# Side-chain swaps in a nanobody against a bacterial four-helix bundle protein

The target is a four-helix bundle protein from bacteria.

Target sequence: MDADEFKNRTRTFAIRVIRLVEALPKNQTAKVIGNQLLRCGTSVGANYRASCRAKSPADFIAKMAIVEEECDESIYWMELIAEAGLMNEKRLTDLKNEANEILSMVVASIKTARSRK

The binder is a nanobody (VHH) with the starting sequence: QVQLQESGGGLVQAGGSLRLSCTTSGFTVAFYDMSWFRQAPGEEREFVGAIPGYSDFTDYADSVEGRFTISRDNAKNTFYLQMNSLKTEDTAVYYCARTKFTEDLRATVSDADVWGQGTQVTVSS

Folding the sequences together gives this model.
Amino acid sequence: MDADEFKNRTRTFAIRVIRLVEALPKNQTAKVIGNQLLRCGTSVGANYRASCRAKSPADFIAKMAIVEEECDESIYWMELIAEAGLMNEKRLTDLKNEANEILSMVVASIKTARSRK
Amino acid sequence: QVQLQESGGGLVQAGGSLRLSCTTSGFTVAFYDMSWFRQAPGEEREFVGAIPGYSDFTDYADSVEGRFTISRDNAKNTFYLQMNSLKTEDTAVYYCARTKFTEDLRATVSDADVWGQGTQVTVSS
């Protein structure tokens, strides 16, 4: 998967996160958790775009580590949404699977970049 | 341009089967749910069933559960409503709709922002 394809994939992920958060119940718990998921889920693509403009291999690895953190955090908030009963677990399964796939590709990219140093 | 086009309606005897199609264009289906609604004469549009654009998970109104099945063909940008064991009370205009996400895959008319023109299904006794 090339960089343009991954930019599009992470942008699609961000919009799906936005749609999920818009569907959450209108209570305080959902607002707080939803805001957290919205921030990190949209940051995955933003930080990946920044890594594509890295000035060195070390800079690329540092920026990709942020992508990794935001993606993993997105999974955590989705798990809490399901366990807290804020949304049907079946609505979350496919988005969590996509987040795990993105995470795996990011981890692999970091490993590759480290092996070239 | 966002478009939905239904087809496959017609006249069928009670106990029969019919498959409706909804061809989509002009939008990214993964951002939405695709829903089927129906409207009998003098009644409001009612939810029939839905499928997310990115998943095979489906849900149905109680009145059609076990008789109707929704599926998707991504290569053709087409969603299907397979209607089996049809009853006279299934007679209605059937609409395909693009709907926003809801917490449980059920949609109301207010959740839909794009509608097809509808296709008539008539079930005779």

The site on the target comprises the helical residues Thr12, Ile15, Arg16, Arg19, Leu20, Ala23, Lys90, Arg91 and Asp94, and the loop residues Pro25, Leu86, Met87 and Asn88. Numbering is sequential along each chain and follows no antibody scheme.

All structures and effects on binding described here come from computation, and none from experiment. Each round modifies the best design so far, the incumbent, and is judged against it.

## 1. p.Tyr54Trp + p.Leu105Trp

The p.Tyr54Trp + p.Leu105Trp variant is assessed first, and its predicted binding is weaker than that of the starting design. The swaps put bulky indole rings into the binder's CDR2 and CDR3 loops. Neither design can be placed reliably on the target, so contacts cannot explain the decline. The starting design remains the incumbent.

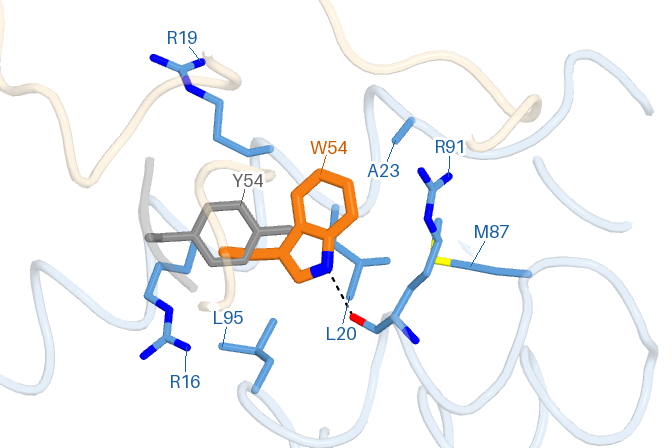
The p.Tyr54Trp swap, with the old binder laid onto the new pose, showing the old side chain in gray, the new in orange and target residues including Arg16, Arg19 and Arg91 in blue. Only one of the repeated predictions is pictured each time, with dashes for its possible hydrogen bonds; the text goes by what most predictions agree on, which may be fewer bonds.

## 2. p.Glu103Lys

When p.Glu103Lys is modeled, the complex is stabilized. The binder now takes a defined position, in which Lys103 of CDR3 lies against target Met87 and forms a backbone-to-backbone hydrogen bond with target Asn88. That bond does not require lysine, so the benefit may come from removing a negative charge while offering a longer aliphatic stem to the methionine. The swap is carried forward.

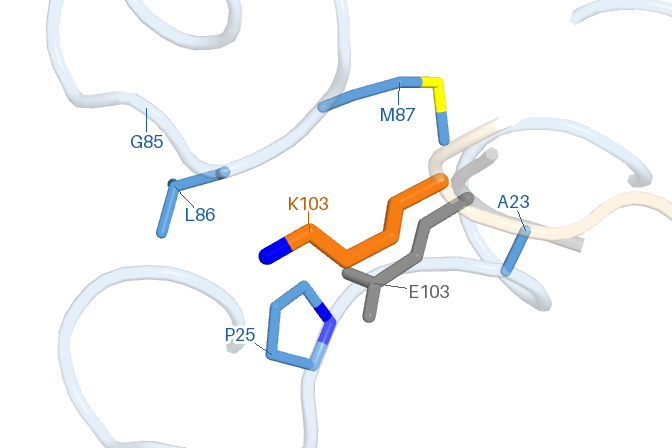
The p.Glu103Lys swap with target Ala23, Pro25, Gly85, Leu86 and Met87.

## 3. p.Tyr54Leu

In the binder, p.Tyr54Leu is expected to lower affinity sharply. The incumbent's Tyr54 rests against target Arg16 and Asp94 and hydrogen-bonds to the backbone of target Arg91. With leucine, no reliable binding mode emerges. A purely nonpolar side chain is plausibly a poor partner for this charged patch, and the swap is dropped.

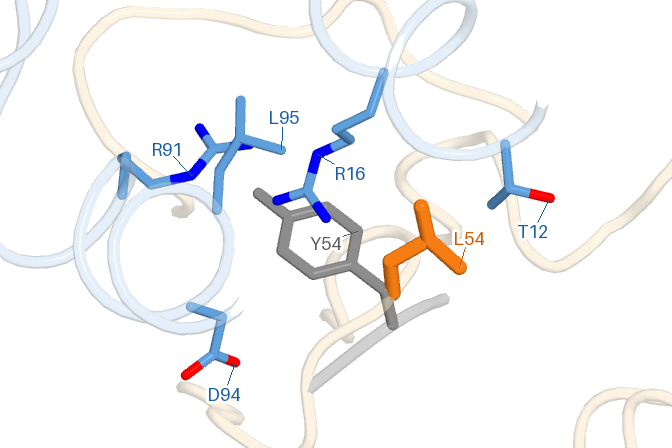
The p.Tyr54Leu swap with target Thr12, Arg16, Arg91, Asp94 and Leu95.

## 4. p.Phe31Glu + p.Tyr54Ser

For p.Phe31Glu + p.Tyr54Ser, predicted binding is about on par with the incumbent's. In CDR1, Phe31 covers target Thr12, Ile15 and Arg16. Glu31 retains only Ile15 of these, but keeps its backbone hydrogen bond to target Arg19 and adds a salt bridge to it. Binder Ser54 trades the tyrosine's contacts for a hydrogen bond to target Asp94, while binder Phe101 gains contact with target Ala23. New polar bonds may offset the lost aromatic surface, though the individual effects are unresolved. Neither swap is kept.

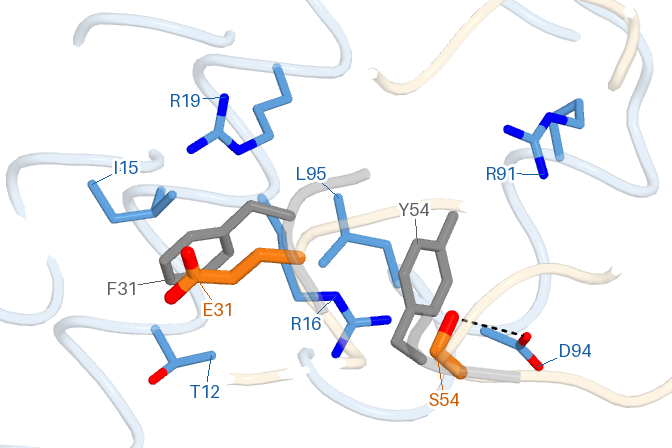
The p.Phe31Glu + p.Tyr54Ser swaps with target Thr12, Ile15, Arg16, Arg19 and Asp94.

## 5. p.Phe101Met

Modeling p.Phe101Met gives a more stable complex. In CDR3, Phe101 leans on target Arg19, whereas Met101 reaches target Leu20, Ala23, Met87 and Arg91. Binder Lys103 also gains a hydrogen bond to the backbone of target Gly85. A flexible aliphatic chain probably fits this largely hydrophobic patch better than a rigid ring does. Met101 joins Lys103 in the incumbent.

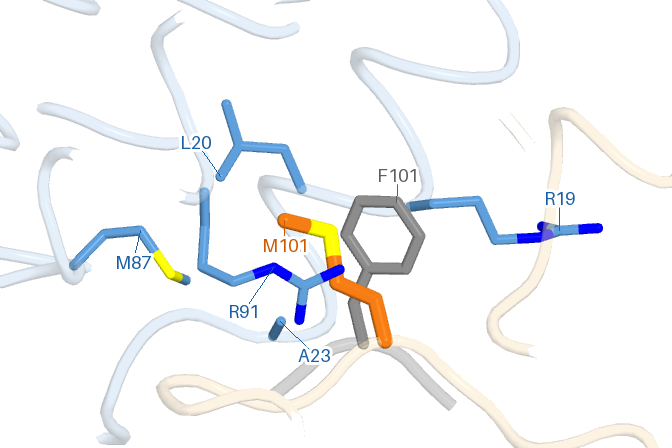
The p.Phe101Met swap with target Arg19, Leu20, Ala23, Met87 and Arg91.

## 6. p.Tyr54Leu + p.Phe57Ser

Together, p.Tyr54Leu + p.Phe57Ser are expected to reduce affinity greatly. CDR2 loses both the ring that meets target Arg16 and Asp94 (Tyr54) and the one that lies along target Lys90 and Arg91 (Phe57), and the binder's placement becomes uncertain. Leu54 alone has a similar effect in round 3, so the cost of Ser57 is unknown. The incumbent stands.

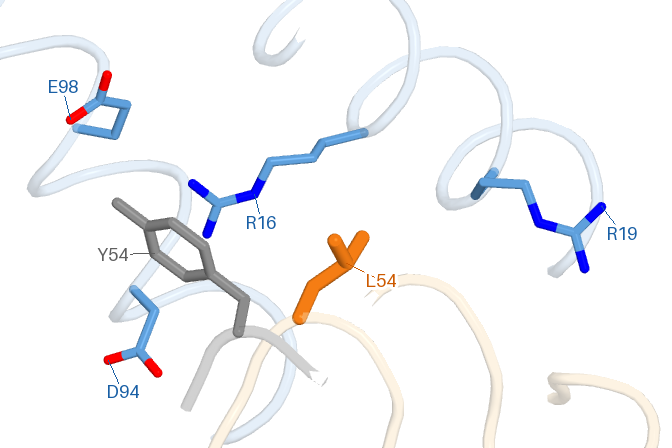
The p.Tyr54Leu swap with target Arg16, Arg19, Asp94 and Glu98.

## 7. p.Tyr54Leu

Here p.Tyr54Leu is assessed alone in the Met101 background, and predicted binding is far weaker than the incumbent's. Without the tyrosine against target Arg16 and Asp94, the binder again lacks a dependable orientation. The broader contacts of its Met101 evidently do not compensate, and Tyr54 stays.

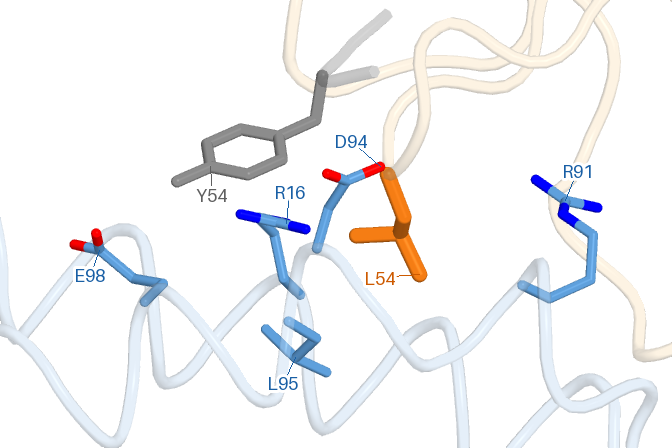
The p.Tyr54Leu variant laid onto the earlier design's pose, with target Arg16, Arg91 and Asp94.

## 8. p.Tyr54Leu + p.Lys103Arg

When p.Tyr54Leu + p.Lys103Arg is modeled, the complex is strongly destabilized. In the incumbent, Tyr54 meets target Arg16 and Asp94, and Lys103 engages target Met87 and the Gly85 backbone. The variant yields no trustworthy arrangement to compare. Arginine preserves the positive charge but does not rescue Leu54, and its own effect is not isolated. Both swaps are discarded.

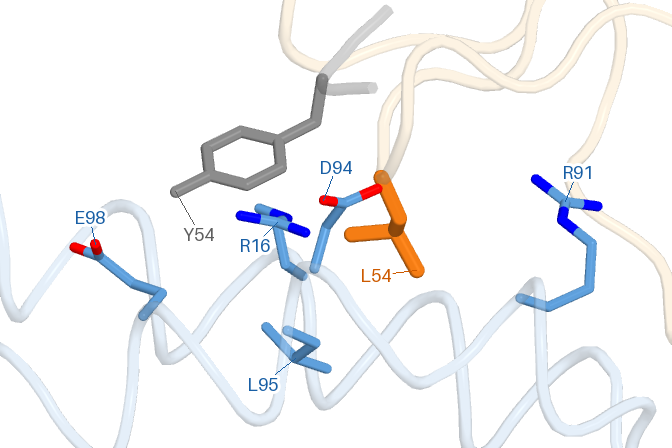
The p.Tyr54Leu swap, with the variant laid onto the earlier design's pose beside target Arg16, Arg91 and Asp94.

## 9. p.Tyr54Asp + p.Met101Leu

The pair p.Tyr54Asp + p.Met101Leu is expected to raise affinity substantially. Binder Asp54 keeps the contact with target Arg16 and adds a salt bridge to it, although it sits near the like charge of target Asp94. Binder Leu101 lies against target Arg19 and Arg91, giving up the methionine's reach to Leu20, Ala23 and Met87.

Elsewhere, binder Lys103 gains contact with target Pro25 and loses its hydrogen bond to target Gly85. Hydrogen bonds from the binder's Phe31 backbone to target Arg19, and from its Ser55 to target Asp94, also disappear. The salt bridge may help outweigh these losses, but this round cannot apportion the credit. Both swaps are carried forward.

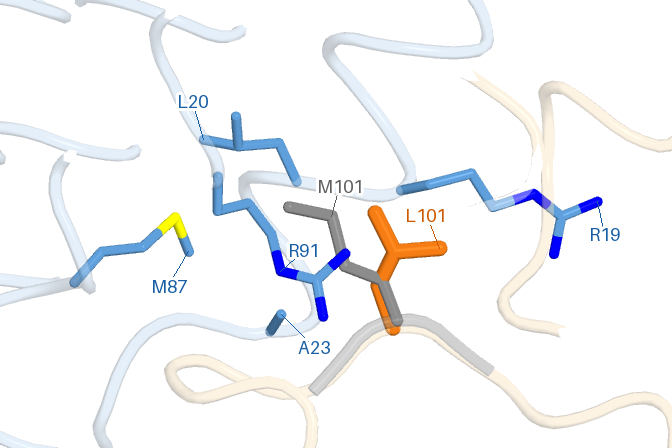
The p.Met101Leu swap with target Arg19, Leu20, Ala23, Met87 and Arg91.

## 10. p.Asp54Leu + p.Lys103Phe

For p.Asp54Leu + p.Lys103Phe, computed binding roughly matches the incumbent's. The binder, however, sits differently. Its residue 54 leaves target Arg16 for Asn8 and Arg9. Its Phe103 forgoes the lysine's contacts with target Pro25 and Asn88 and settles among target Arg19, Leu20, Ala23, Met87, Arg91 and Leu92. Burial of the ring may make up for the lost salt bridge, and leucine may be tolerated because it now faces another surface. The incumbent is retained.

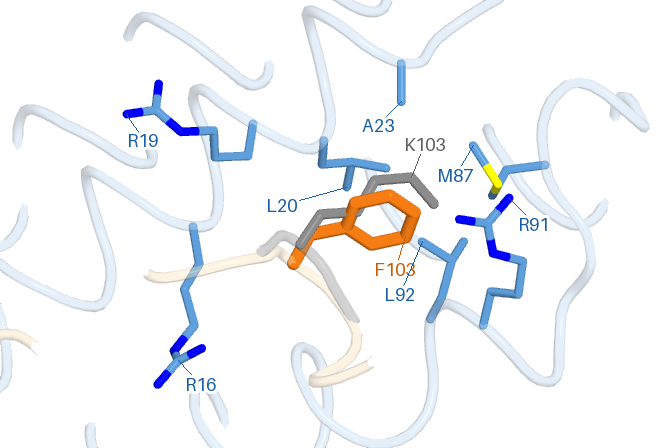
The p.Lys103Phe swap, with the old binder laid onto the new pose, among target Arg19, Leu20, Ala23, Met87, Arg91 and Leu92.

## 11. p.Asp54Leu

Modeled alone, p.Asp54Leu destabilizes the complex severely. It removes the possible repulsion from target Asp94, but also the salt bridge to target Arg16, and no well-defined complex remains. This supports a need for polarity at this patch and suggests that Phe103 supplies the compensation in round 10. Asp54 stays.

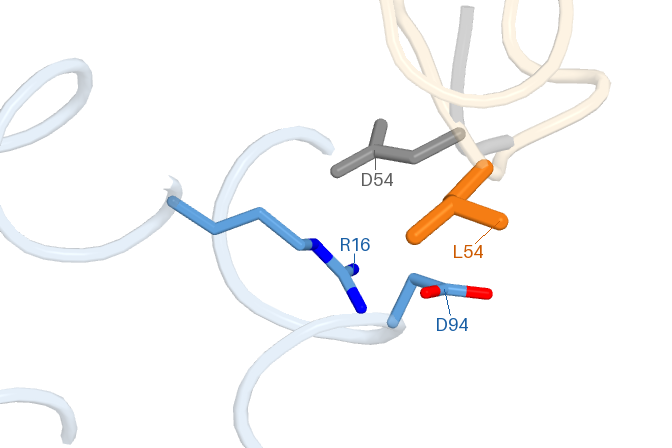
The p.Asp54Leu variant laid onto the earlier design's pose, with target Arg16 and Asp94.

## 12. p.Leu101Met + p.Lys103Phe

In the binder, p.Leu101Met + p.Lys103Phe is expected to lower affinity. Phe103 again occupies the patch around target Leu20, Ala23 and Met87 in an altered pose, without the backbone bond to target Asn88. Binder residue 101 moves from target Arg19 and Arg91 to Thr12, Ile15 and Arg16. Both Phe103 variants thus rearrange the interface with no net gain, perhaps because the ring competes for the space beside residue 101. Neither swap is adopted.

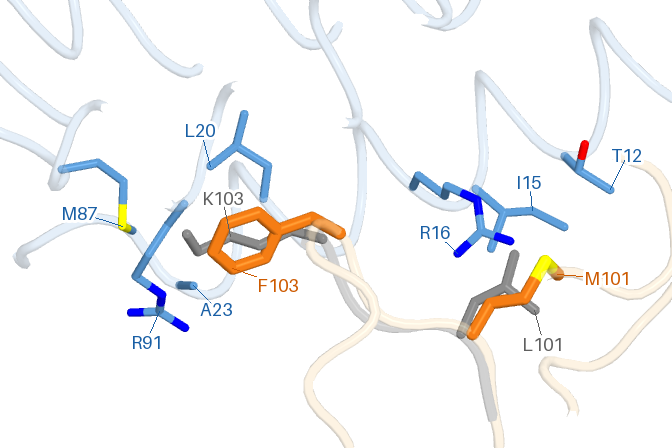
The p.Leu101Met + p.Lys103Phe swaps, with the old binder laid onto the new pose, near target Thr12, Ile15, Arg16, Leu20 and Met87.

## 13. p.Pro52Asp

The p.Pro52Asp variant has far weaker predicted binding than the incumbent. Pro52 of CDR2 only grazes target Arg91, whereas Asp52 forms a salt bridge with it. However, binder Leu101 loses contact with that arginine, and binder Asp54 no longer nestles against target Arg16 or lies near target Asp94. Proline may hold the loop in a shape worth more than the added charge pair, and it is retained.

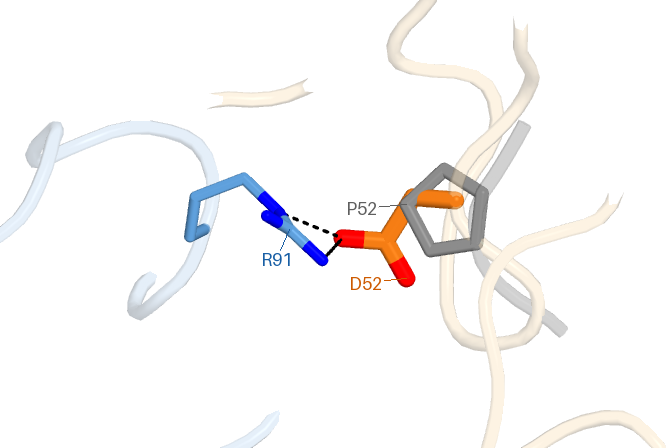
The p.Pro52Asp swap with target Arg91.

## 14. p.Pro52Asp + p.Leu101Met

When p.Pro52Asp + p.Leu101Met is modeled, the complex is greatly destabilized. Binder Asp52 again pairs with target Arg91, and Met101 returns to target Leu20, Ala23, Met87 and Arg91. Binder Lys103 exchanges target Pro25 for Leu86 and the Gly85 backbone, binder Leu105 closes on target Arg91, and binder Asp54 is no longer near target Asp94. These seemingly favorable contacts do not explain the result, though loss of the proline is shared with round 13. The incumbent is unchanged.

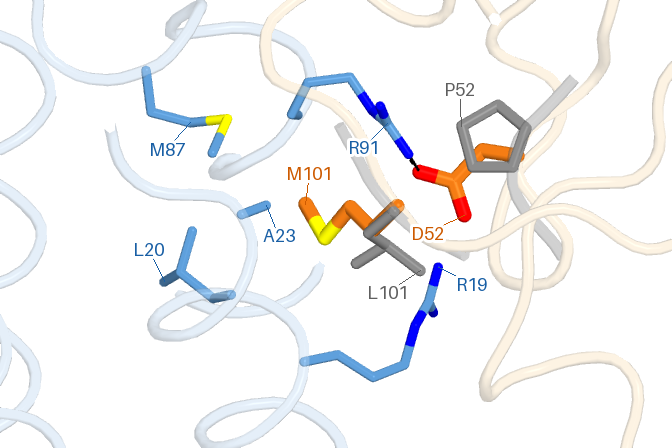
The p.Pro52Asp + p.Leu101Met swaps with target Arg19, Leu20, Ala23, Met87 and Arg91.

## 15. p.Leu105Gln

The swap p.Leu105Gln is expected to cause a large drop in affinity. Leu105 of CDR3 makes only marginal contact with target Arg91, and glutamine makes a fuller one. Binder Pro52 also meets that arginine, but binder Asp33 loses its salt bridge to it. The binder's Phe31 and Asp54 both lose their packing against target Arg16, gaining a backbone hydrogen bond to target Arg19 and contact with target Leu20, respectively. Leucine may therefore matter by supporting the surrounding loops, and it stays.

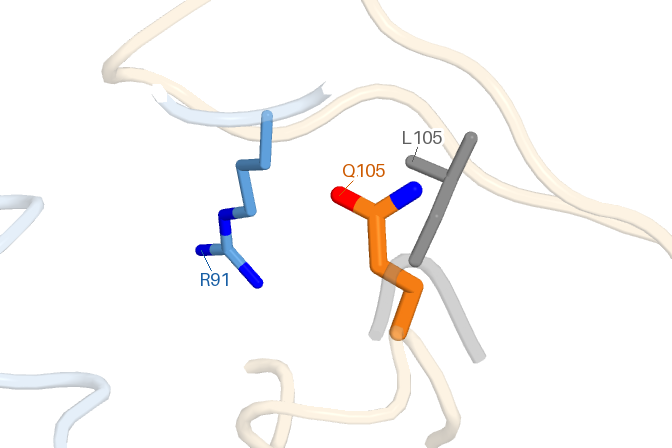
The p.Leu105Gln swap with target Arg91.

## 16. p.Leu105Asp

With p.Leu105Asp, predicted binding is far weaker than the incumbent's. Unlike leucine, Asp105 hydrogen-bonds to target Asn88 and forms a salt bridge with target Arg91. The binder's Tyr32 and Phe31 backbone gain hydrogen bonds to target Arg19, and its Pro52 meets target Arg91. In exchange, binder Asp54 loses its salt bridge to target Arg16 and its proximity to Asp94, and binder Leu101 leaves target Arg19. Both polar replacements at 105 appear to gain local contacts at the expense of better ones elsewhere. The swap is rejected.

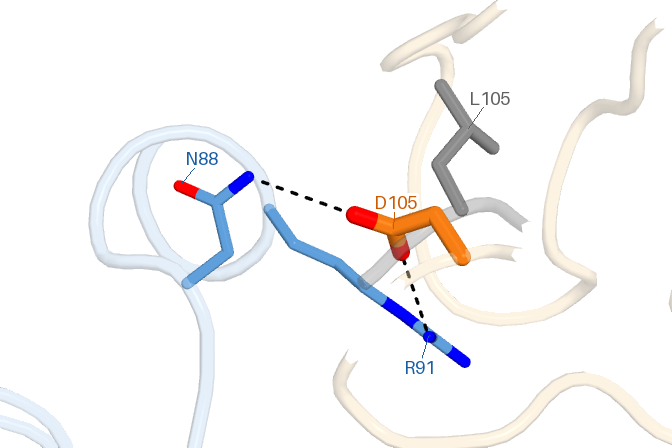
The p.Leu105Asp swap with target Asn88 and Arg91.

## The resulting design

The best design of the series is that of round 9. It carries p.Tyr54Asp + p.Phe101Leu + p.Glu103Lys and is predicted to bind far more strongly than the starting design, with a confidently modeled interface.

Final sequence: QVQLQESGGGLVQAGGSLRLSCTTSGFTVAFYDMSWFRQAPGEEREFVGAIPGDSDFTDYADSVEGRFTISRDNAKNTFYLQMNSLKTEDTAVYYCARTKLTKDLRATVSDADVWGQGTQVTVSS

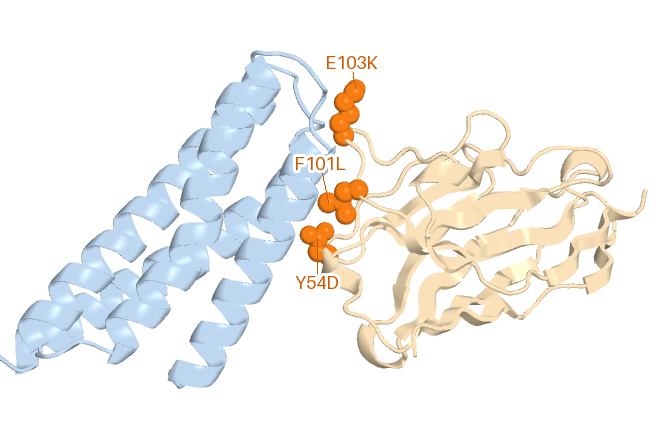
The whole final complex, with the target in pale blue, the binder in pale orange and the side chains that differ from the start as orange spheres.

## What the target wants from a binder

The predictions favor a polar side chain at binder position 54, with aspartate facing target Arg16 in the best design. At 101 they favor an aliphatic residue near target Arg91: methionine outperforms phenylalanine, and leucine does well together with Asp54. At 103 they favor lysine over glutamate, its side chain lying along target Pro25 and Met87 and its backbone bonded to target Asn88.

The rest of the modeled interface relies on the binder's aromatic Phe31, against target Thr12, Ile15 and Arg16, and Phe57, against target Lys90 and Arg91. Binder Asp33 and the Thr102 backbone also hold target Arg91, while binder Ser55 meets target Asp94. None of these positions is varied alone, so their preferences are less certain.

The predictions disfavor leucine at 54, which is tolerated only alongside Phe103 in a different pose, and Phe103 brings no net gain in either pairing tried. They also disfavor aspartate in place of Pro52, and glutamine or aspartate in place of Leu105. Those two binder residues scarcely contact the target, yet replacing them is predicted to be costly even when a new salt bridge forms, so each added contact should be weighed against what the rest of the interface gives up.